# Side-chain changes in a minibinder against SCaMC-2

The surface covered by the binder was a largely hydrophobic patch of helices and loops, edged with charged residues, on the calcium-binding mitochondrial carrier protein SCaMC-2 from Pectinidae.

Target sequence: MGDLMSKKSSGWEGDDRYLQTEFSVMAKDHGGVLSTGQLTKLLMALGFGGDEALTEMLLKGMHKEREDTITLDEYVEALKSHEDVMVKTSKLRVIFGNFDDANEGRVSKSKIKTRLRVMDFEVDDNMLKAIEETDADKDGYVTYEEFLTKHLKNKGFIPK

Starting binder: MTEEEIKRLKIKNLFTFLYLIIPPGKDNKKLRKKILKKFKKQAKKYGISKKEYKEIVKDILKQ

The 63-residue binder had three helices. Helix 1 lay across target I95, F99, L116 and F147, helix 2 met the stretch from target F121 to M127, and the C-terminal end reached target F48, K91 and H151.

All structures and binding effects here, however plausible, were computed rather than measured. Each step changed the working design, the best binder up to that point, and was compared with it.

## 1. L18Y/L20D

In binder helix 1, L18 touched target L116, F121 and I131, and L20 touched target F48, F147 and H151. Modelled with the target, L18Y/L20D seemed a far weaker binder and had no reliable pose. A bulky phenol, a charge among aromatic rings, or both may have disrupted packing.

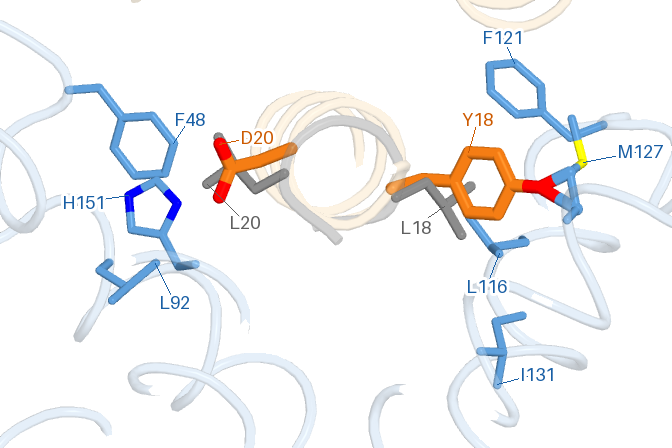
L18Y/L20D near target F48, L116, F121 and H151, with old side chains gray, new ones orange and target residues blue. Dashes in these pictures mark polar contacts in a single prediction; the text counts only contacts that most of the models share.

## 2. L31R/F39Y

In binder helix 2, L31 rested on target N126 and M127, while F39 had no stable contact. Predicted affinity decreased as a result of L31R/F39Y. The placement was uncertain, but arginine may have suited the methionine surface less well than leucine.

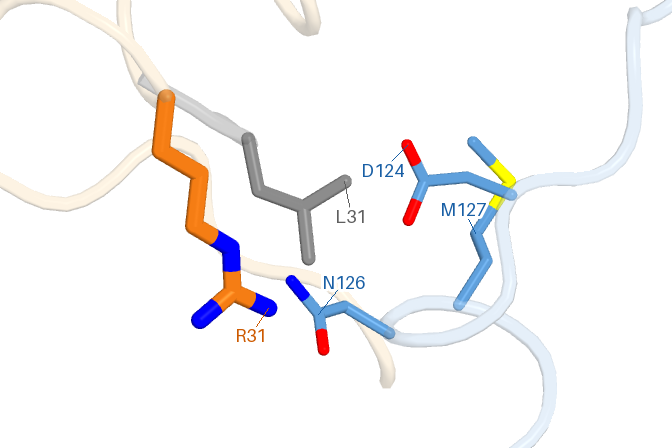
L31R, overlaid on the earlier design's pose, near target D124, N126 and M127.

## 3. L20W/I21L

Binder L20 lay against target F48, F147 and H151, and its neighbor I21 against target A130, I131 and F147. The L20W/I21L variant was predicted to bind about as strongly and was not kept. W20 reached target K91, L92 and I95, L21 shifted to target T134, and several contacts with target F48 disappeared. Gains and losses may have cancelled.

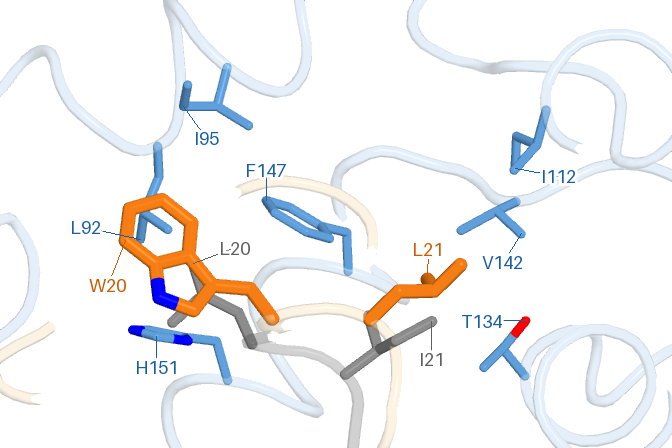
L20W/I21L near target L92, I95, T134, F147 and H151.

## 4. L14D/F17A/Q63M

Binder L14 contacted target F99, R115, L116 and M119, and F17 sat among target I95, F96, F99, I112 and F147. Terminal Q63 hydrogen-bonded to target H151. L14D/F17A/Q63M was expected to be detrimental to binding, and no dependable complex emerged. Adding a charge and removing a ring in the hydrophobic center were plausible causes, though neither was isolated.

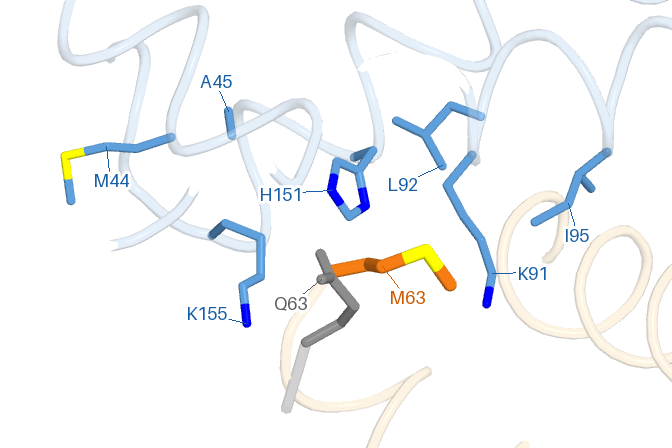
Q63M near target K91, L92, H151 and K155.

## 5. N13Q/I21S

On binder helix 1, N13 touched target I95, and I21 touched target A130, I131 and F147. The modelled N13Q/I21S variant appeared to be a weaker binder, with an unresolved pose. A small, polar serine probably left the site at position 21 underfilled.

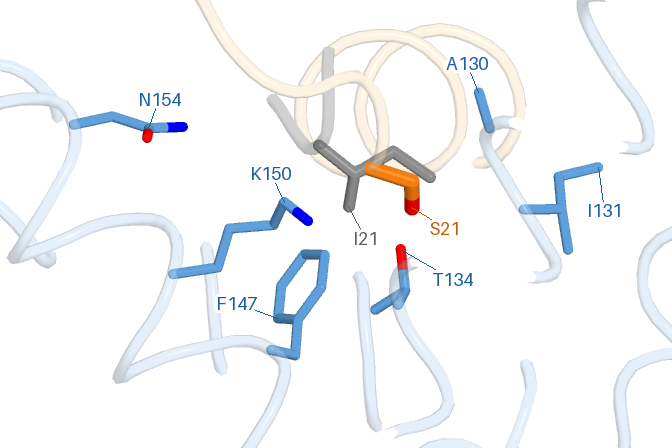
I21S near target A130, I131, T134 and F147.

## 6. L9N/I11W/I21M

Binder L9 grazed target N98, I11 lay on target M119, and I21 met target A130, I131 and F147. With L9N/I11W/I21M, computed affinity roughly held, so the working design stayed. N9 made no lasting contact, W11 kept target M119, and M21 reached target T134, V142 and F147. Methionine apparently offered an adequate nonpolar substitute.

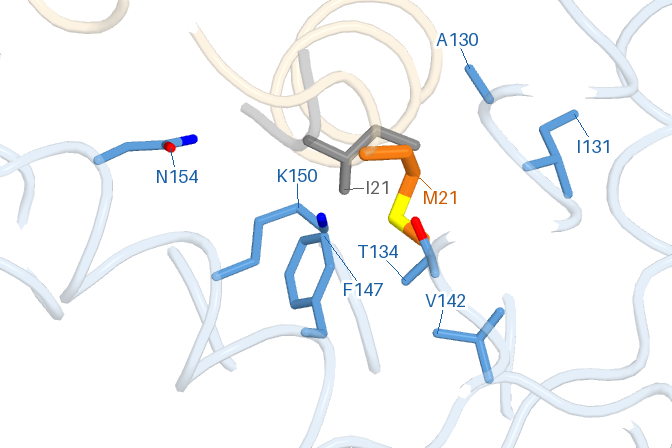
I21M near target I131, T134, V142 and F147.

## 7. L18K/F39G

Binder L18 nestled against target L116, F121 and I131, whereas F39 had no regular partner. The L18K/F39G variant was expected to bind far less strongly and could not be placed reliably. Lysine would bring charge into a nonpolar site, and glycine could have destabilized helix 2.

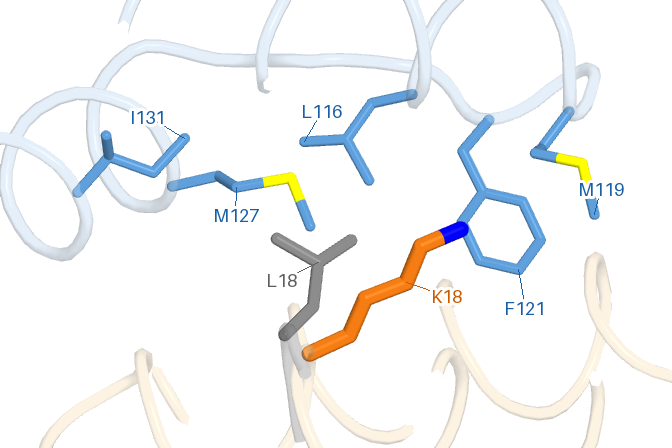
L18K near target L116, F121, M127 and I131.

## 8. I21K/I22L

Binder I21 occupied the site formed by target A130, I131 and F147, and loop residue I22 brushed target A130 and N154. I21K/I22L was predicted to be highly detrimental to binding. No trustworthy pose was obtained, but burying lysine seemed a likelier cause than exchanging isoleucine for leucine.

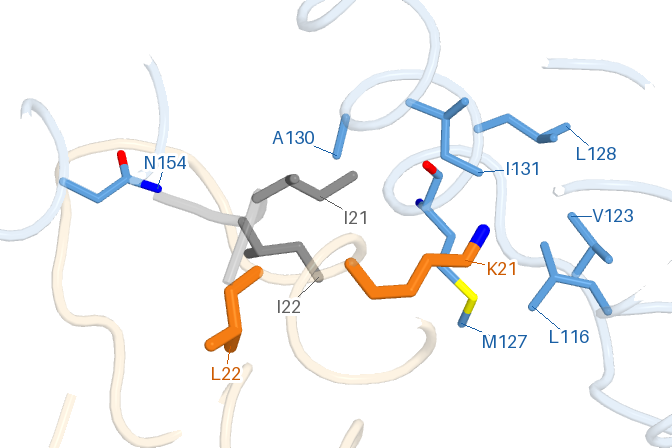
I21K/I22L, overlaid on the earlier design's pose, near target M127, A130, I131 and N154.

## 9. T16I/L18I/Y46E

Binder T16 touched target F48 and I95, L18 touched target L116, F121 and I131, and Y46 in helix 2 had no consistent contact. In the model, T16I/L18I/Y46E seemed little different as a binder and was set aside. I16 kept the same partners, I18 retained only target L116, and E46 stayed clear. Preserving nonpolar character at position 18 may have sufficed.

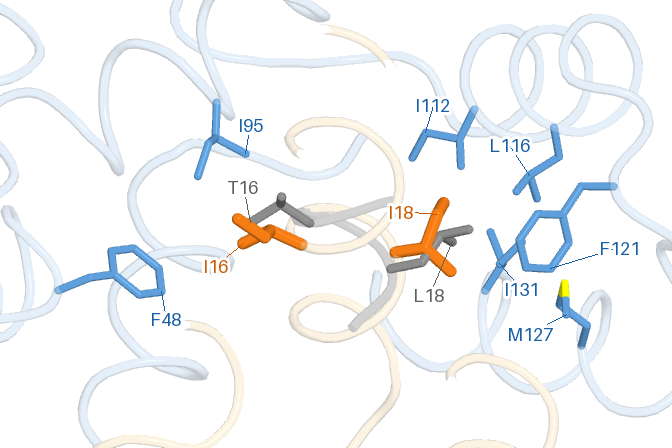
T16I/L18I near target F48, I95, L116 and F121.

## 10. K10R/N13Y

In binder helix 1, K10 had no stable contact and N13 touched only target I95. Predicted affinity increased with K10R/N13Y, which became the working design. Y13 spread over target V94, I95 and N98, while R10 sat near the like-charged target R115. The ring's broader packing was the more plausible benefit, though the changes were not separated.

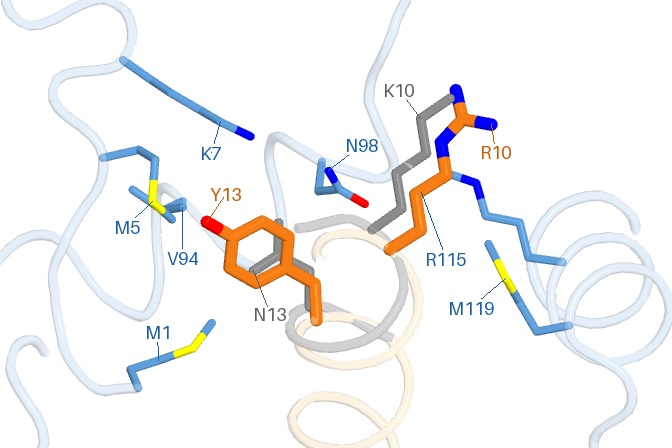
K10R/N13Y near target V94, N98, R115 and M119.

## 11. L20N/K34N

Binder L20 lay on target F48 and F147, and K34 in helix 2 formed a salt bridge with target D124. The L20N/K34N variant was predicted to bind less strongly. N20 hydrogen-bonded to target H151 but lost target F48, and N34 made only a hydrogen bond to target D124. These bonds apparently did not replace the nonpolar packing and charge pairing.

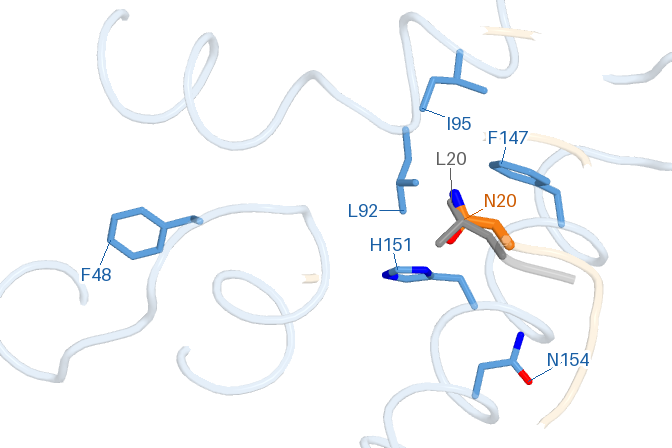
L20N near target F48, F147, H151 and N154.

## 12. L31W/Y46L

Binder L31 touched target N126 and M127, and Y46 by now rested on target M119. L31W/Y46L was computed to be unfavorable for binding. W31 kept the same partners, while L46 no longer reached the target. The lost tyrosine contact or tryptophan's bulk could have been responsible.

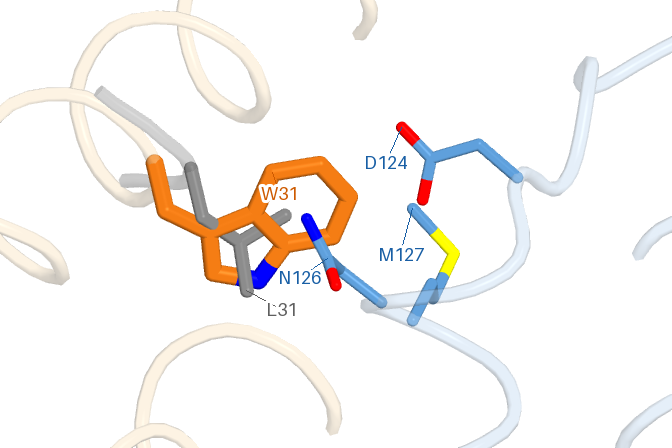
L31W near target D124, N126 and M127.

## 13. I35V/D59E

Binder I35 in helix 2 touched target M127, while D59 in helix 3 touched target F48 and paired with target K91. Modelled in complex, I35V/D59E seemed a stronger binder and was carried forward. V35 met target F121, E59 kept the salt bridge, and binder L14 and F15 engaged target M119. Subtle repacking may have helped, but other contacts were lost and the cause remained unclear.

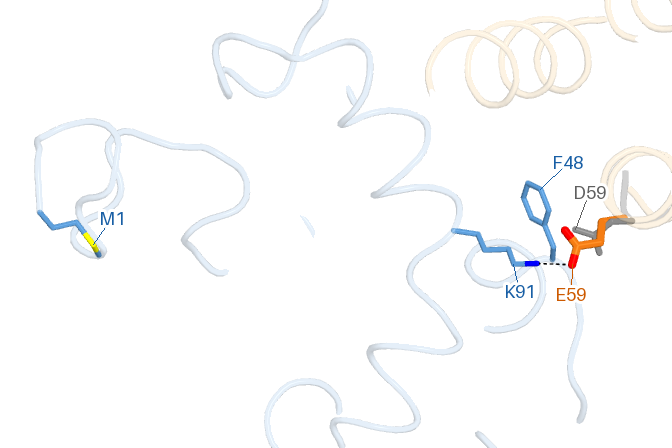
D59E near target F48 and K91.

## 14. K7F/K12R/Y53R

Binder K7 and K12 in helix 1 and Y53 in helix 3 all lacked persistent target contacts. As a result of K7F/K12R/Y53R, computed affinity increased, and this became the working design. F7 covered target V118 and M119, while neither arginine engaged the target. The ring probably extended the hydrophobic interface, although indirect effects of the arginines were not excluded.

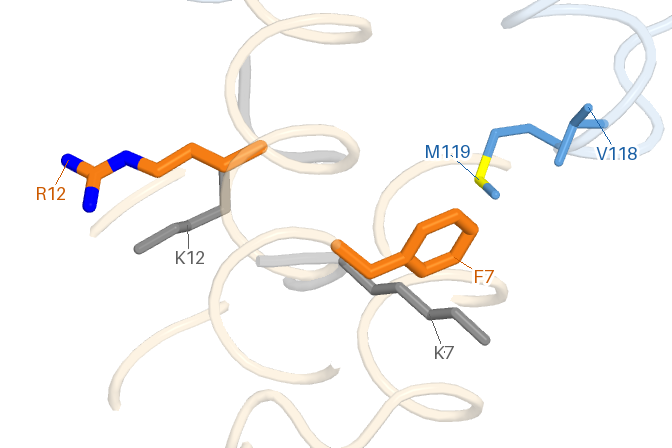
K7F/K12R with target V118 and M119.

## 15. Q42F/E59V

Binder Q42 in helix 2 hydrogen-bonded to the backbone of target M119, and E59 formed the salt bridge with target K91. The Q42F/E59V variant was predicted to bind much less strongly. F42 only skimmed target M119, D120 and F121, and V59 retained just target F48. Neither side chain could make the former polar interaction, which likely explained the drop.

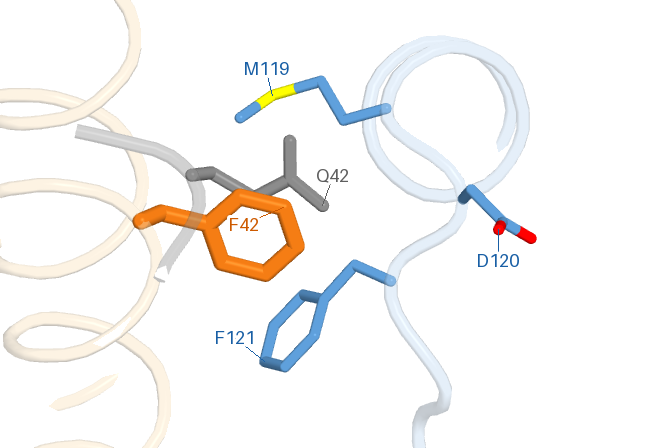
Q42F near target M119, D120 and F121.

## 16. R10M/L18I/I21H

Binder R10 lay against target R115, L18 against target L116 and M127, and I21 among target M127, A130, I131, F147 and K150. R10M/L18I/I21H was expected to harm binding severely and gave no credible pose. Since L18I had been tolerated in step 9, the polar histidine was the leading suspect, although R10M may have contributed.

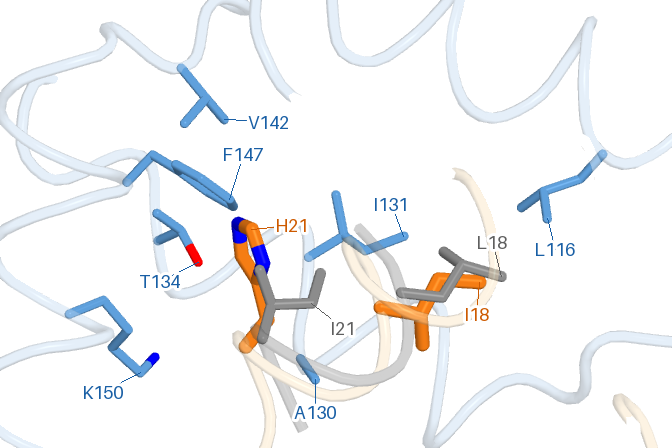
L18I/I21H near target L116, A130, I131 and F147.

## 17. F7L/K38L

Binder F7 covered target V118 and M119, while K38 in helix 2 bonded to the backbone and carboxylate of target D120. The modelled F7L/K38L variant was seemingly a weaker binder. L7 lost steady contact, and L38 lay on target F121 and M127. That packing apparently failed to offset the missing ring and salt bridge.

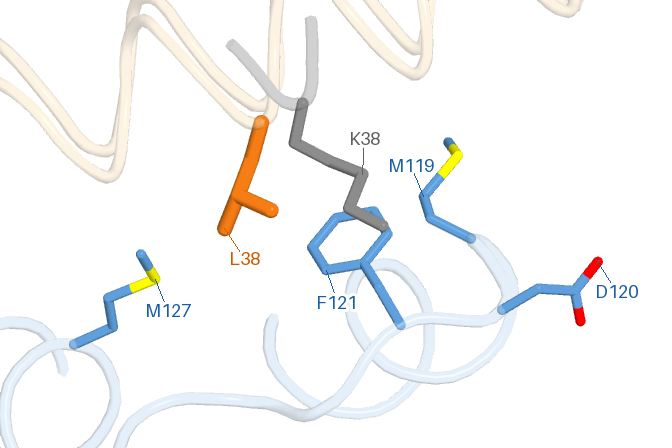
K38L near target D120, F121 and M127.

## 18. F7Y/P24N

Binder F7 touched target V118 and M119, and loop residue P24 touched target N154. Predicted affinity fell with F7Y/P24N. Y7 kept only target M119, while N24 added a hydrogen bond to the backbone of target N154. The hydroxyl may have displaced the ring, or the loop may have needed proline's rigidity.

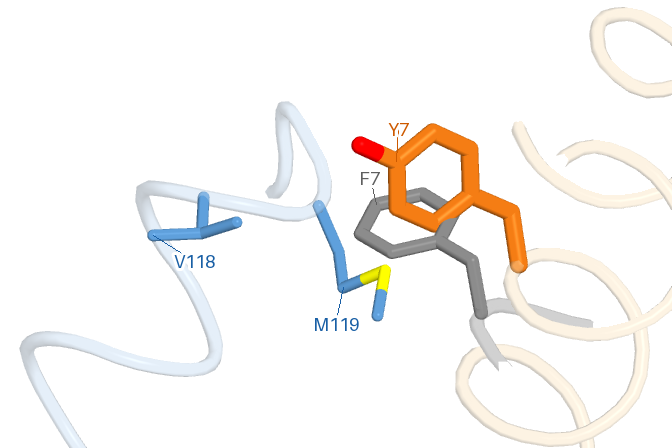
F7Y near target V118 and M119.

## 19. F15I/L31S

Binder F15 in helix 1 rested on target M119 and F121, and L31 on target N126 and M127. The F15I/L31S variant was expected to bind far less strongly, and its pose was indeterminate. Both substitutions shrank a side chain, plausibly stripping away nonpolar packing.

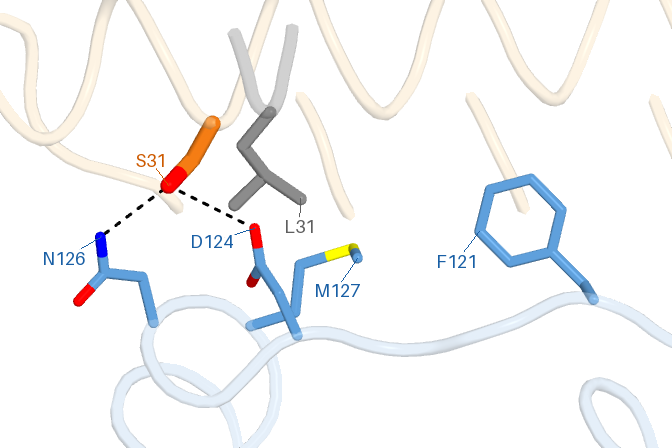
L31S near target F121, N126 and M127.

## What the predictions favor

The best design came from step 14 and combined K7F/K10R/K12R/N13Y/I35V/Y53R/D59E. It was predicted to bind far better than the starting design, with a confidently modelled interface.

Final binder: MTEEEIFRLRIRYLFTFLYLIIPPGKDNKKLRKKVLKKFKKQAKKYGISKKERKEIVKEILKQ

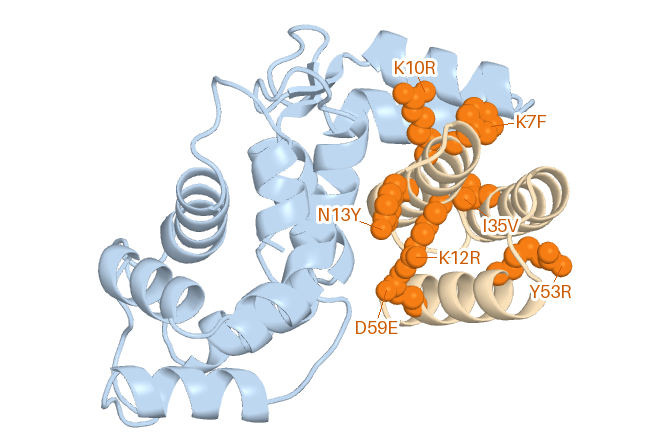
The whole final complex, with the target pale blue, the binder pale orange and side chains differing from the start as orange spheres.

Because changes always came in groups, preferences at single positions remained inferences. The predictions favored a hydrophobic face on binder helix 1, with L14, F17, L18, L20 and I21 covering target F48, I95, F99, L116, I131 and F147. Isoleucine at binder position 18, tryptophan at 20, and leucine or methionine at 21 appeared tolerable. Aromatic residues extended this face, with binder Y13 over target V94 and I95, and binder F7 and F15 on target M119. Leucine at binder position 31 fared best against target M127.

At the rim, the models favored complementary polar groups: binder K34 and K38 opposite target D124 and D120, binder E59 opposite target K91, and binder Q42 at the backbone of target M119. The predictions argued against putting charged or polar side chains into the central face, shrinking its hydrophobic residues sharply, or trading the rim's salt bridges and hydrogen bonds for nonpolar groups.